Q: What is the target, and where does the binder sit?

A: It is a DapH/DapD/GlmU-related protein from an uncultured Eubacterium species, and the binder, an antibody Fv, is modelled against a patch of its loops. All structures and binding effects here are computed predictions, not measurements.

Q: Here is the target: MLPHGIKGVHISKNAVIGKGCTIFHHCTIGSNTFGDSKHTGSPIIGDNVFIGAGAIIIGGIRIGDNVRIGAGCIVSDDIPDNATVVMPKPVVIEHSSYRCNKYKLIK

And here is the starting antibody: VH: QVQLQQSGAELVRPGTSVKISCKASGYDFTRYYMGWVKQRPGHGLEWIGDIRIVDGYTNYNEKFKGKATLTADTSSSTAYMQLSSLTSEDSAVYFCATYRTSIKYWGQGTTLTVSS VL: DIQMTQSSSSFSVSLGDRTTITCKASEDVTKFLAWFQQKPGNAPRLLISGANKLRTGVPSRFSGSGSGKDYTLSITSLQTEDVATYYCQQSKSSVFTFGGGTKLEIK

Backbone model:
């Protein structure tokens, strides 16, 4: 299922995607063609997998059934069944004084 | 209904080769790996290796490199394992097993007897 | 190769009792762990995948647990049809390995 259409979705020729998967926009499901790589080949993705917007799934890896891949995740290793993949939380750096964000057009 | 139908029992002489087939039905053969397992009394289950059907990429247990050769024919949905230079140590039941992340379906097994 | 050790080769257990079968991996297998049941003359049957996912059609008296290197299969309320050999199997590495098996017998 492609909730936002196929825009920005790239799926390599040999990738396998199971039944009932949901793939959001701007995802890459791509191959690793380096012969000396641990994960050469294209991903094999199980059934009922949710792939959040902007996720990158690369190489000859196995993604289990009923997996949730969070938006923007970069997945290059196998994921077992019934798992959720998330990015680390962002680091928030608070400042005590005003910092100017105004963009200045140069020329 | 998923089924893995293996070829029948083999009685062969030492030094020869044998090719065991595993015909898949009831699922998309190209979406899975096909693995092969050896079972002898007292030795449990030994993984021989597998073939990624979509592109033919093989991984072998080092113990079986040079002994086993794994191939597949997508047009007939059939995987093959050839065992070469047979000795009495190769007498066993051999299973094919299909998986993506876990082995879900097994063939019925093929008994190989290597006898002089 | 990742070595899989089942410390007990056999158990004798009374009908209706709870039993557990343990499996230790030589490396962290991160829940890439399955349990199989095999009866004489038959192929193995998948009971549990992903360390704890009970497969469809497997009685609820079976359960799996564990993480890292240490995993267990539990059978509550043992039935006569549960007499079999049980194998753990890791799928973390590209070369799968099985435990030596644990034969379950009725007292």
């Amino acid at each position: 299922m492609l909730p936002h259409g196929i825009k920005g979705v790239h799926i390599s020729k040999n990738a396998v995607i199971g039944k009932g998967c949901t793939i959001f926009h701007h995802c890459t499901i791509g191959s690793n063609t380096f012969g000396d790589s641990k994960h050469t080949g294209s991903p094999i993705i199980g059934d009922n997998v949710f792939i959040g917007a902007g996720a990158i799934i690369i190489g000859g890896i196995r993604i289990g059934d009923n997996v949730r891949i969070g938006a923007g995740c970069i997945v290059s290793d196998d994921i077992p069944d019934n798992a959720t993949v998330v990015m680390p939380k962002p680091v928030v750096i608070e400042h005590s004084s005003y910092r100017c964000n105004k963009y200045k057009l140069i020329k | 209904q998923v089924q893995l139908q293996q070829s029948g029992a083999e009685l062969v002489r030492p030094g020869t080769s044998v090719k065991i087939s595993c015909k898949a039905s009831g699922y998309d053969f190209t979406r899975y790996y096909m693995g092969w397992v050896k079972q002898r009394p007292g030795h449990g289950l030994e993984w021989i290796g597998d073939i990624r059907i979509v592109d033919g990429y093989t991984n072998y247990n080092e113990k079986f490199k040079g002994k086993a050769t794994l191939t597949a024919d997508t047009s007939s949905s059939t995987a093959y394992m050839q065992l070469s230079s047979l000795t009495s140590e190769d007498s066993a039941v051999y299973f094919c097993a299909t998986y993506r992340t876990s082995i879900k379906y097994w063939g019925q097994g093929t008994t190989l007897t290597v006898s002089s | 190769d990742i070595q899989m050790t089942q410390s007990s080769s056999s158990f004798s257990v009374s009908l209706g009792d709870r039993t557990t079968i343990t499996c230790k991996a030589s490396e962290d297998v991160t829940k890439f762990l399955a349990w199989f049941q095999q009866k004489p003359g038959n192929a193995p049957r998948l009971l549990i995948s992903g360390a704890n996912k009970l497969r469809t059609g497997v009685p609820s008296r079976f359960s799996g647990s564990g993480s890292g290197k240490d995993y267990t299969l539990s059978i509550t309320s043992l039935q006569t049809e549960d007499v079999a050999t049980y194998y753990c199997q890791q799928s973390k590495s590209s070369v799968f390995t099985f435990g030596g098996g644990t034969k379950l017998e009725i007292k």

How are residues named?

A: HC and LC mark the antibody's heavy and light chains; residues without either belong to the target. Numbering is sequential along each chain. Each candidate is compared with its parent, the best design so far.

Q: HC Thr101, in CDR-H3, rests on Arg62 and Gly64 and hydrogen-bonds to Asp81. Should I expect HC T101V to leave binding intact, or change it?

A: Change it for the better, by prediction, so it carries forward. Valine loses the hydrogen bond but keeps the packing, and HC Lys104 gains a salt bridge to Asp65. This spot may suit a methyl better than a hydroxyl.

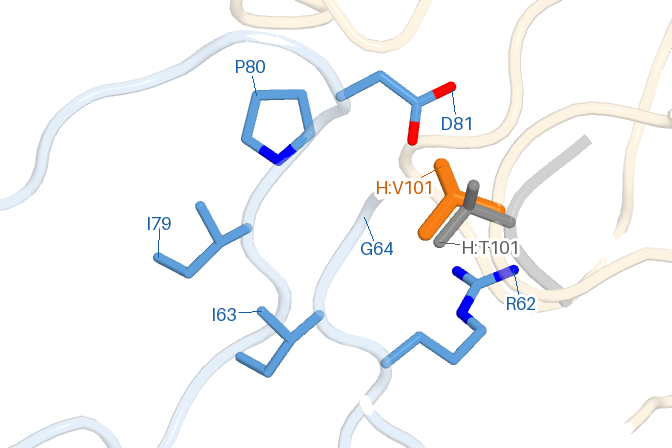
HC T101V, old side chain gray and new orange, with target residues including Arg62, Gly64 and Asp81 in blue. Throughout, dashed lines are the polar contacts of just the one model drawn; the text follows the consensus of the predictions, so the two can differ.

Q: HC Tyr33 touches Ile44 and Arg62, while LC Ser49 and LC Asn52 hydrogen-bond to Asp81 and Asn82, respectively. Does HC Y33R with LC S49N/N52I make the binder less effective?

A: Yes, far less in the prediction, so the parent stays. No reliable binding pose emerges. Arginine may repel Arg62, but no mutation can be singled out.

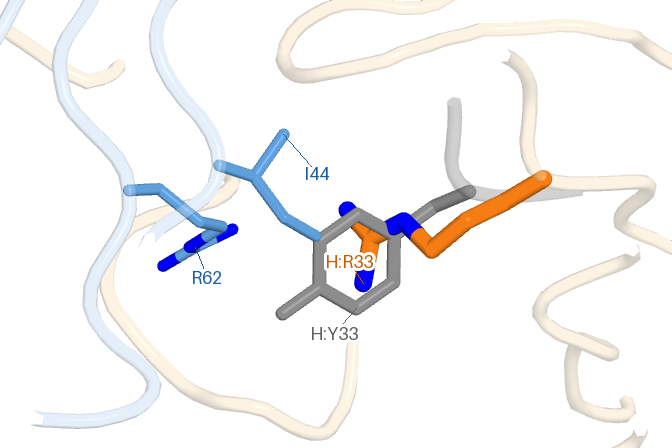
HC Y33R with target Ile44 and Arg62.

Q: HC Tyr57 lies against Thr40, and LC Lys53 grazes Asn66 and Asn82. Would HC Y57F with LC K53F outcompete the parent?

A: Plausibly, as modelled, and both are kept. HC Phe57 has no stable contact, but LC Phe53 packs against both asparagines, and LC Arg55 pairs with Asp81. HC Lys104 lets go of Asp65, and LC Phe96 of Arg62. The new ring packing may outweigh those losses, though the mutations come together.

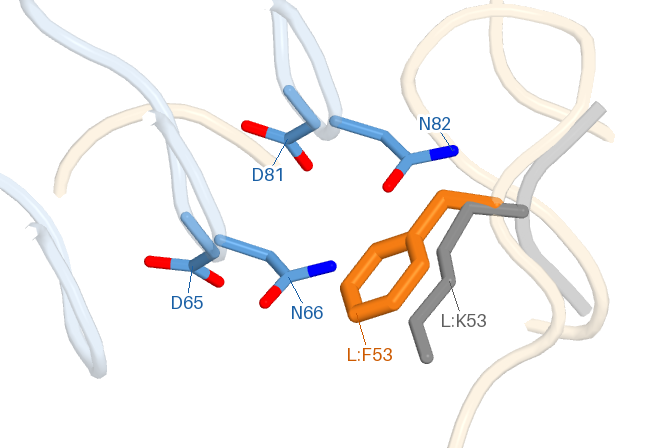
LC K53F with target Asp65, Asn66, Asp81 and Asn82.

Q: LC Thr30 only brushes Pro80. What would you expect from LC T30S?

A: Expect roughly unchanged binding; the parent stays. Serine is just as peripheral, so the methyl probably contributes little.

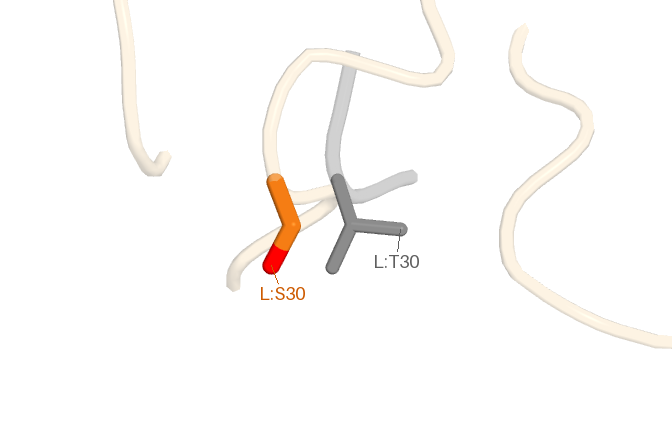
LC T30S, with no target residue close enough to draw.

Q: LC Arg55 forms salt bridges with Asp65 and Asp81. Does LC R55Q retain, exceed or fall short of the parent's binding?

A: It is predicted to fall short and is dropped. Glutamine finds no lasting contact, presumably lacking the reach and charge to hold the aspartates.

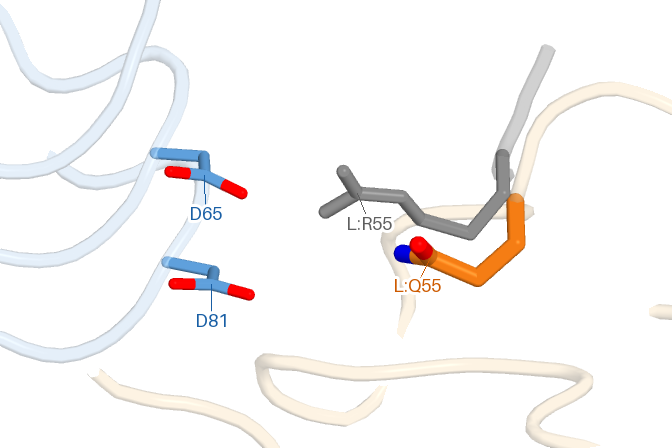
LC R55Q with target Asp65 and Asp81.

Q: LC Phe53 lies on Asn66 and Asn82. Should LC F53H leave binding intact, or change it?

A: The predicted change is for the worse, so phenylalanine stays. Histidine sits on Asp81 and Asn82, and HC Ser102 loses a hydrogen bond to Asp81, though LC Phe96 regains Arg62. A smaller, more polar ring may cover this patch less well.

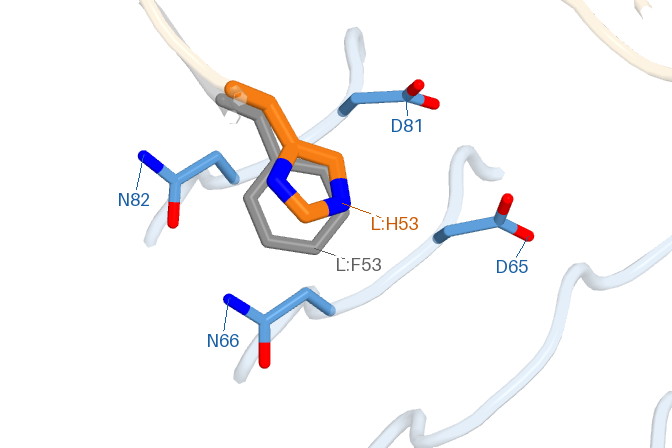
LC F53H with target Asp65, Asn66, Asp81 and Asn82.

Q: LC Phe32, in CDR-L1, covers Asp78, Ile79 and Pro80. Does LC F32R render the binder less effective?

A: Yes, predicted binding is far weaker, and it is discarded. The antibody cannot be placed with confidence. A flexible, charged side chain is probably a poor substitute for a ring against this largely nonpolar stretch.

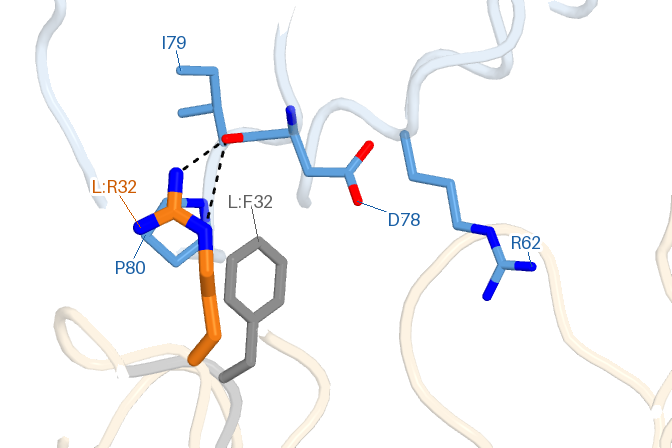
LC F32R with target Arg62, Asp78, Ile79 and Pro80.

Q: LC Ser91, in CDR-L3, hydrogen-bonds to Arg62 through its backbone. Would LC S91T outcompete the parent?

A: Plausibly not; they are modelled as evenly matched, and the parent stays. The bond survives, likely because it needs no particular side chain.

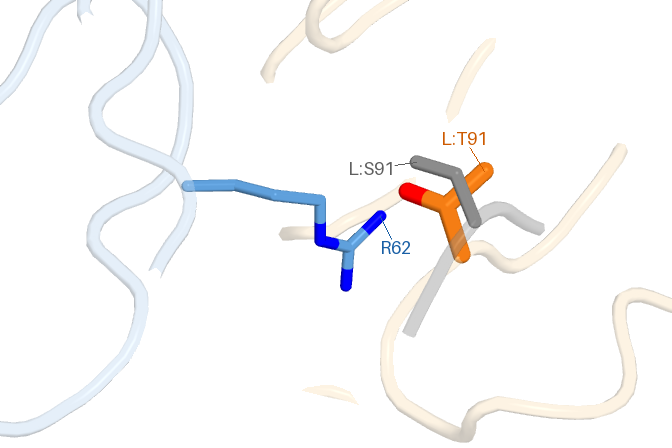
LC S91T with target Arg62.

Q: HC Tyr33, in CDR-H1, now leans on Ile44. What would you expect from HC Y33D?

A: Expect about the same binding, so it is not adopted. Aspartate makes no persistent contact, while HC Lys104 regains Asp65. Either the ring matters little or that salt bridge compensates.

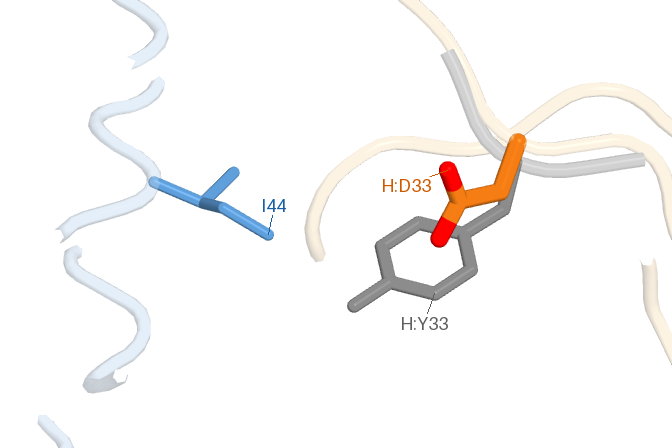
HC Y33D with target Ile44.

Q: HC Arg31 touches Val16 and hydrogen-bonds to Ile17's backbone. LC Phe32 covers Asp78 through Pro80, and LC Phe53 covers Asn66 and Asn82. Does HC R31D with LC F32W/F53L retain, exceed or fall short of the parent's binding?

A: It falls short in the prediction and is set aside. Aspartate keeps only Val16, while tryptophan adds Arg62 and leucine adds Asp65 and Asp81. Broader contact need not mean better fit, but the cause cannot be isolated.

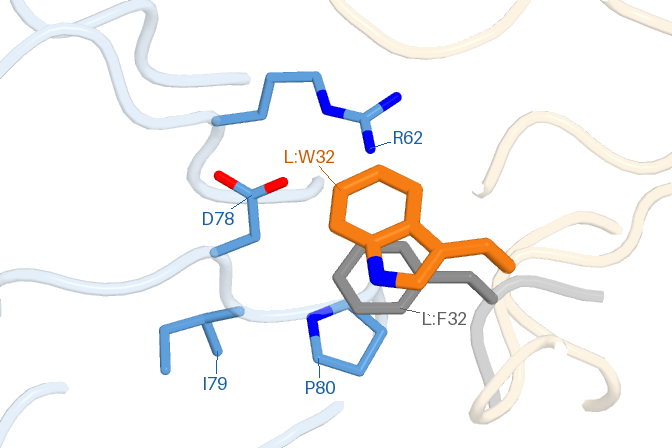
LC F32W with target Arg62, Asp78, Ile79 and Pro80.

Q: With LC Phe53 still on Asn66 and Asn82, should LC F53W leave binding intact, or change it?

A: Leave it intact, as computed; the parent stays. Tryptophan also reaches Asp65 and Asp81, and packing grows elsewhere, but LC Asn52 loses its hydrogen bond to Asn82. A larger aromatic seems tolerated without net benefit.

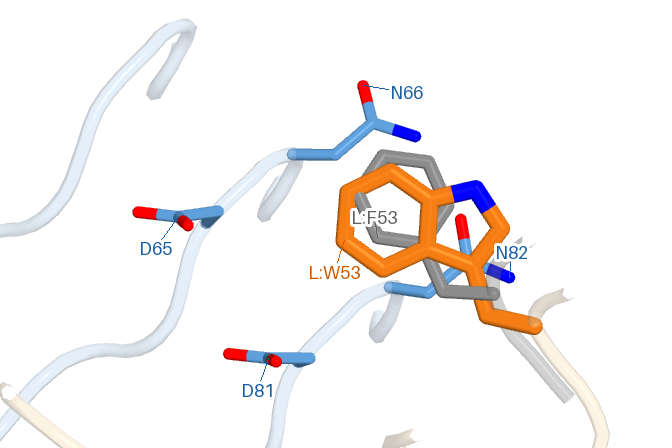
LC F53W with target Asp65, Asn66, Asp81 and Asn82.

Q: Does LC F53N, replacing that same ring over Asn66 and Asn82, make the binder less effective?

A: Yes, by prediction, and it is dropped. Asparagine merely skims Asp81 and Asn82, and contacts gained by the HC do not compensate. Together with histidine and tryptophan, this suggests a preference for a large hydrophobic ring.

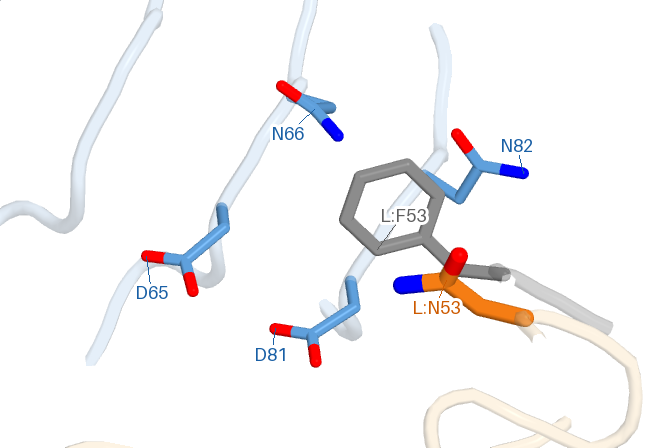
LC F53N with target Asp65, Asn66, Asp81 and Asn82.

Q: HC Arg31 contacts Val16 and Ile17's backbone, LC Thr30 brushes Pro80, and LC Ser93 has no regular target partner. Would HC R31N with LC T30S/S93G outcompete the parent?

A: Plausibly yes, in the model, and it becomes the parent. Asparagine keeps only Val16, and neither LC position gains contact. Elsewhere, HC Val54 picks up Val16, HC Phe57 Thr40 and HC Arg100 Gly46, while HC Ser102 loses Asp81. The antibody may settle differently. LC T30S alone looks neutral, but the credit cannot be assigned.

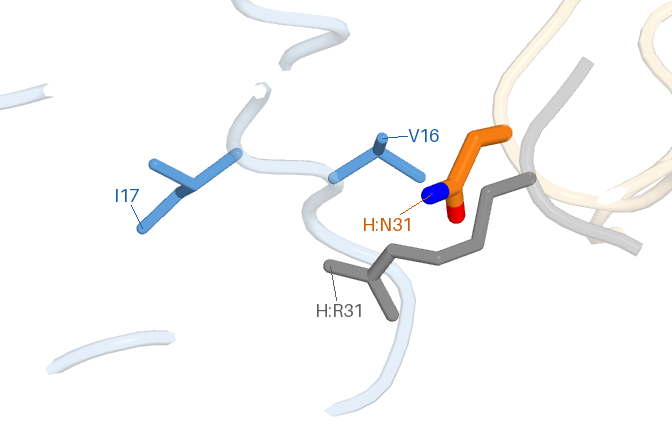
HC R31N with target Val16 and Ile17.

Q: HC Val101 sits on Arg62 and Gly64, HC Lys104 pairs with Asp47 and Asp65, and LC Lys31 grazes Pro80. What would you expect from HC V101K/K104Y with LC K31I?

A: Expect much weaker binding; none is kept. HC Lys101 leaves Gly64 and pairs with Asp78, HC Tyr104 hydrogen-bonds to Asp65, and LC Ile31 packs against Pro80. Losing the original salt bridges and valine's compact fit may outweigh these gains, though the effects are entangled.

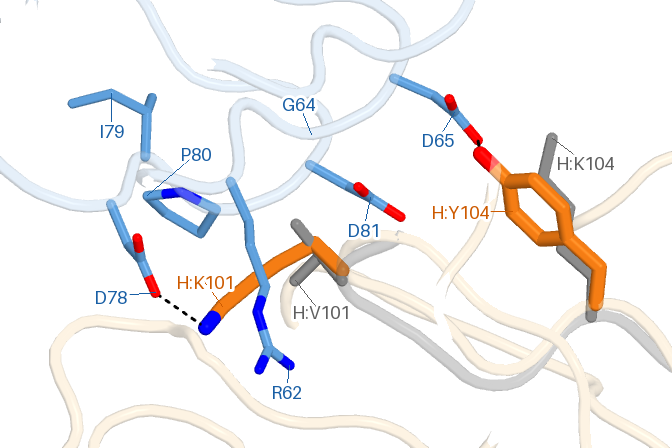
HC V101K/K104Y with target residues including Arg62, Gly64, Asp65 and Asp78.

Q: HC Tyr99, in CDR-H3, has no consistent target contact. Does HC Y99L retain, exceed or fall short of the parent's binding?

A: It is predicted to exceed it and carries forward. Leucine hardly reaches Arg62, but neighbouring HC Arg100 gains Ile45 packing, a backbone hydrogen bond to Arg62 and a salt bridge to Asp65, which HC Lys104 releases. The benefit is probably indirect, through loop positioning.

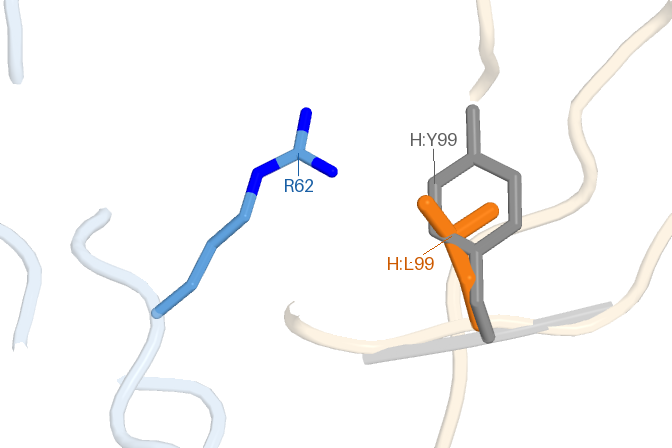
HC Y99L with target Arg62.

Q: HC Arg52, in CDR-H2, hydrogen-bonds to Thr40's backbone and lies along Ile44. Should HC R52N leave binding intact, or change it?

A: Change it greatly for the worse, by prediction, so arginine stays. Asparagine holds neither contact, and other HC packing on Val16, Thr40 and Ile45 disappears, though HC Lys104 regains Asp65. Arginine's length likely anchors this side of the interface.

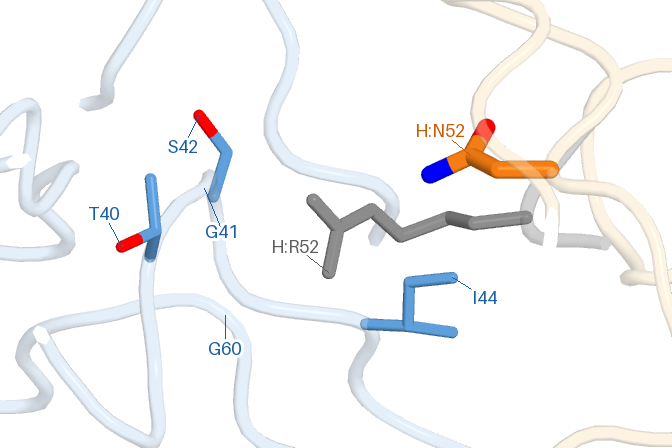
HC R52N with target residues including Thr40 and Ile44.

Q: Which design is best overall?

A: The one carrying HC R31N/Y57F/Y99L/T101V and LC T30S/K53F/S93G. It has a confidently modelled interface and is predicted to bind far better than the start. Its sequence is: VH: QVQLQQSGAELVRPGTSVKISCKASGYDFTNYYMGWVKQRPGHGLEWIGDIRIVDGFTNYNEKFKGKATLTADTSSSTAYMQLSSLTSEDSAVYFCATLRVSIKYWGQGTTLTVSS VL: DIQMTQSSSSFSVSLGDRTTITCKASEDVSKFLAWFQQKPGNAPRLLISGANFLRTGVPSRFSGSGSGKDYTLSITSLQTEDVATYYCQQSKGSVFTFGGGTKLEIK

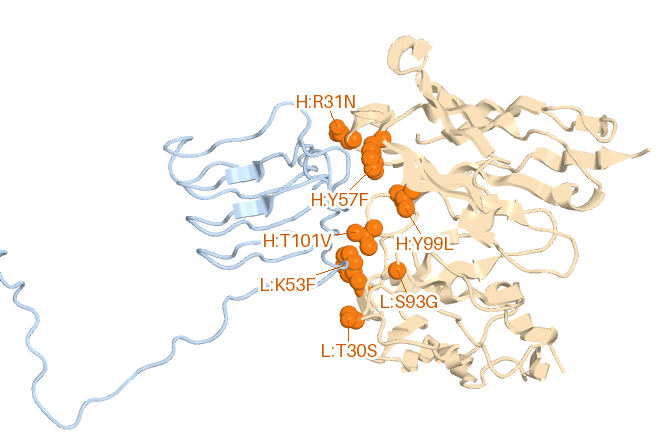
The final complex, target pale blue and binder pale orange, with side chains that differ from the start as orange spheres.

Q: So what does this target want from a binder?

A: The predictions favor positive charges facing Asp47, Asp65 and Asp81, supplied by HC Arg100, HC Lys104 and LC Arg55, and the long HC Arg52 reaching Thr40 and Ile44. They favor hydrophobic rings at LC 32, over Asp78 through Pro80, and LC 53, over Asn66 and Asn82. In CDR-H3 they prefer compact valine at HC 101, against Arg62 and Gly64, and leucine at HC 99.

Conservative mutations at LC 30 and LC 91 look neutral, as does aspartate at HC 33. The predictions argue against short or neutral amides in place of HC Arg52 and LC Arg55, arginine at LC 32, and smaller polar residues at LC 53.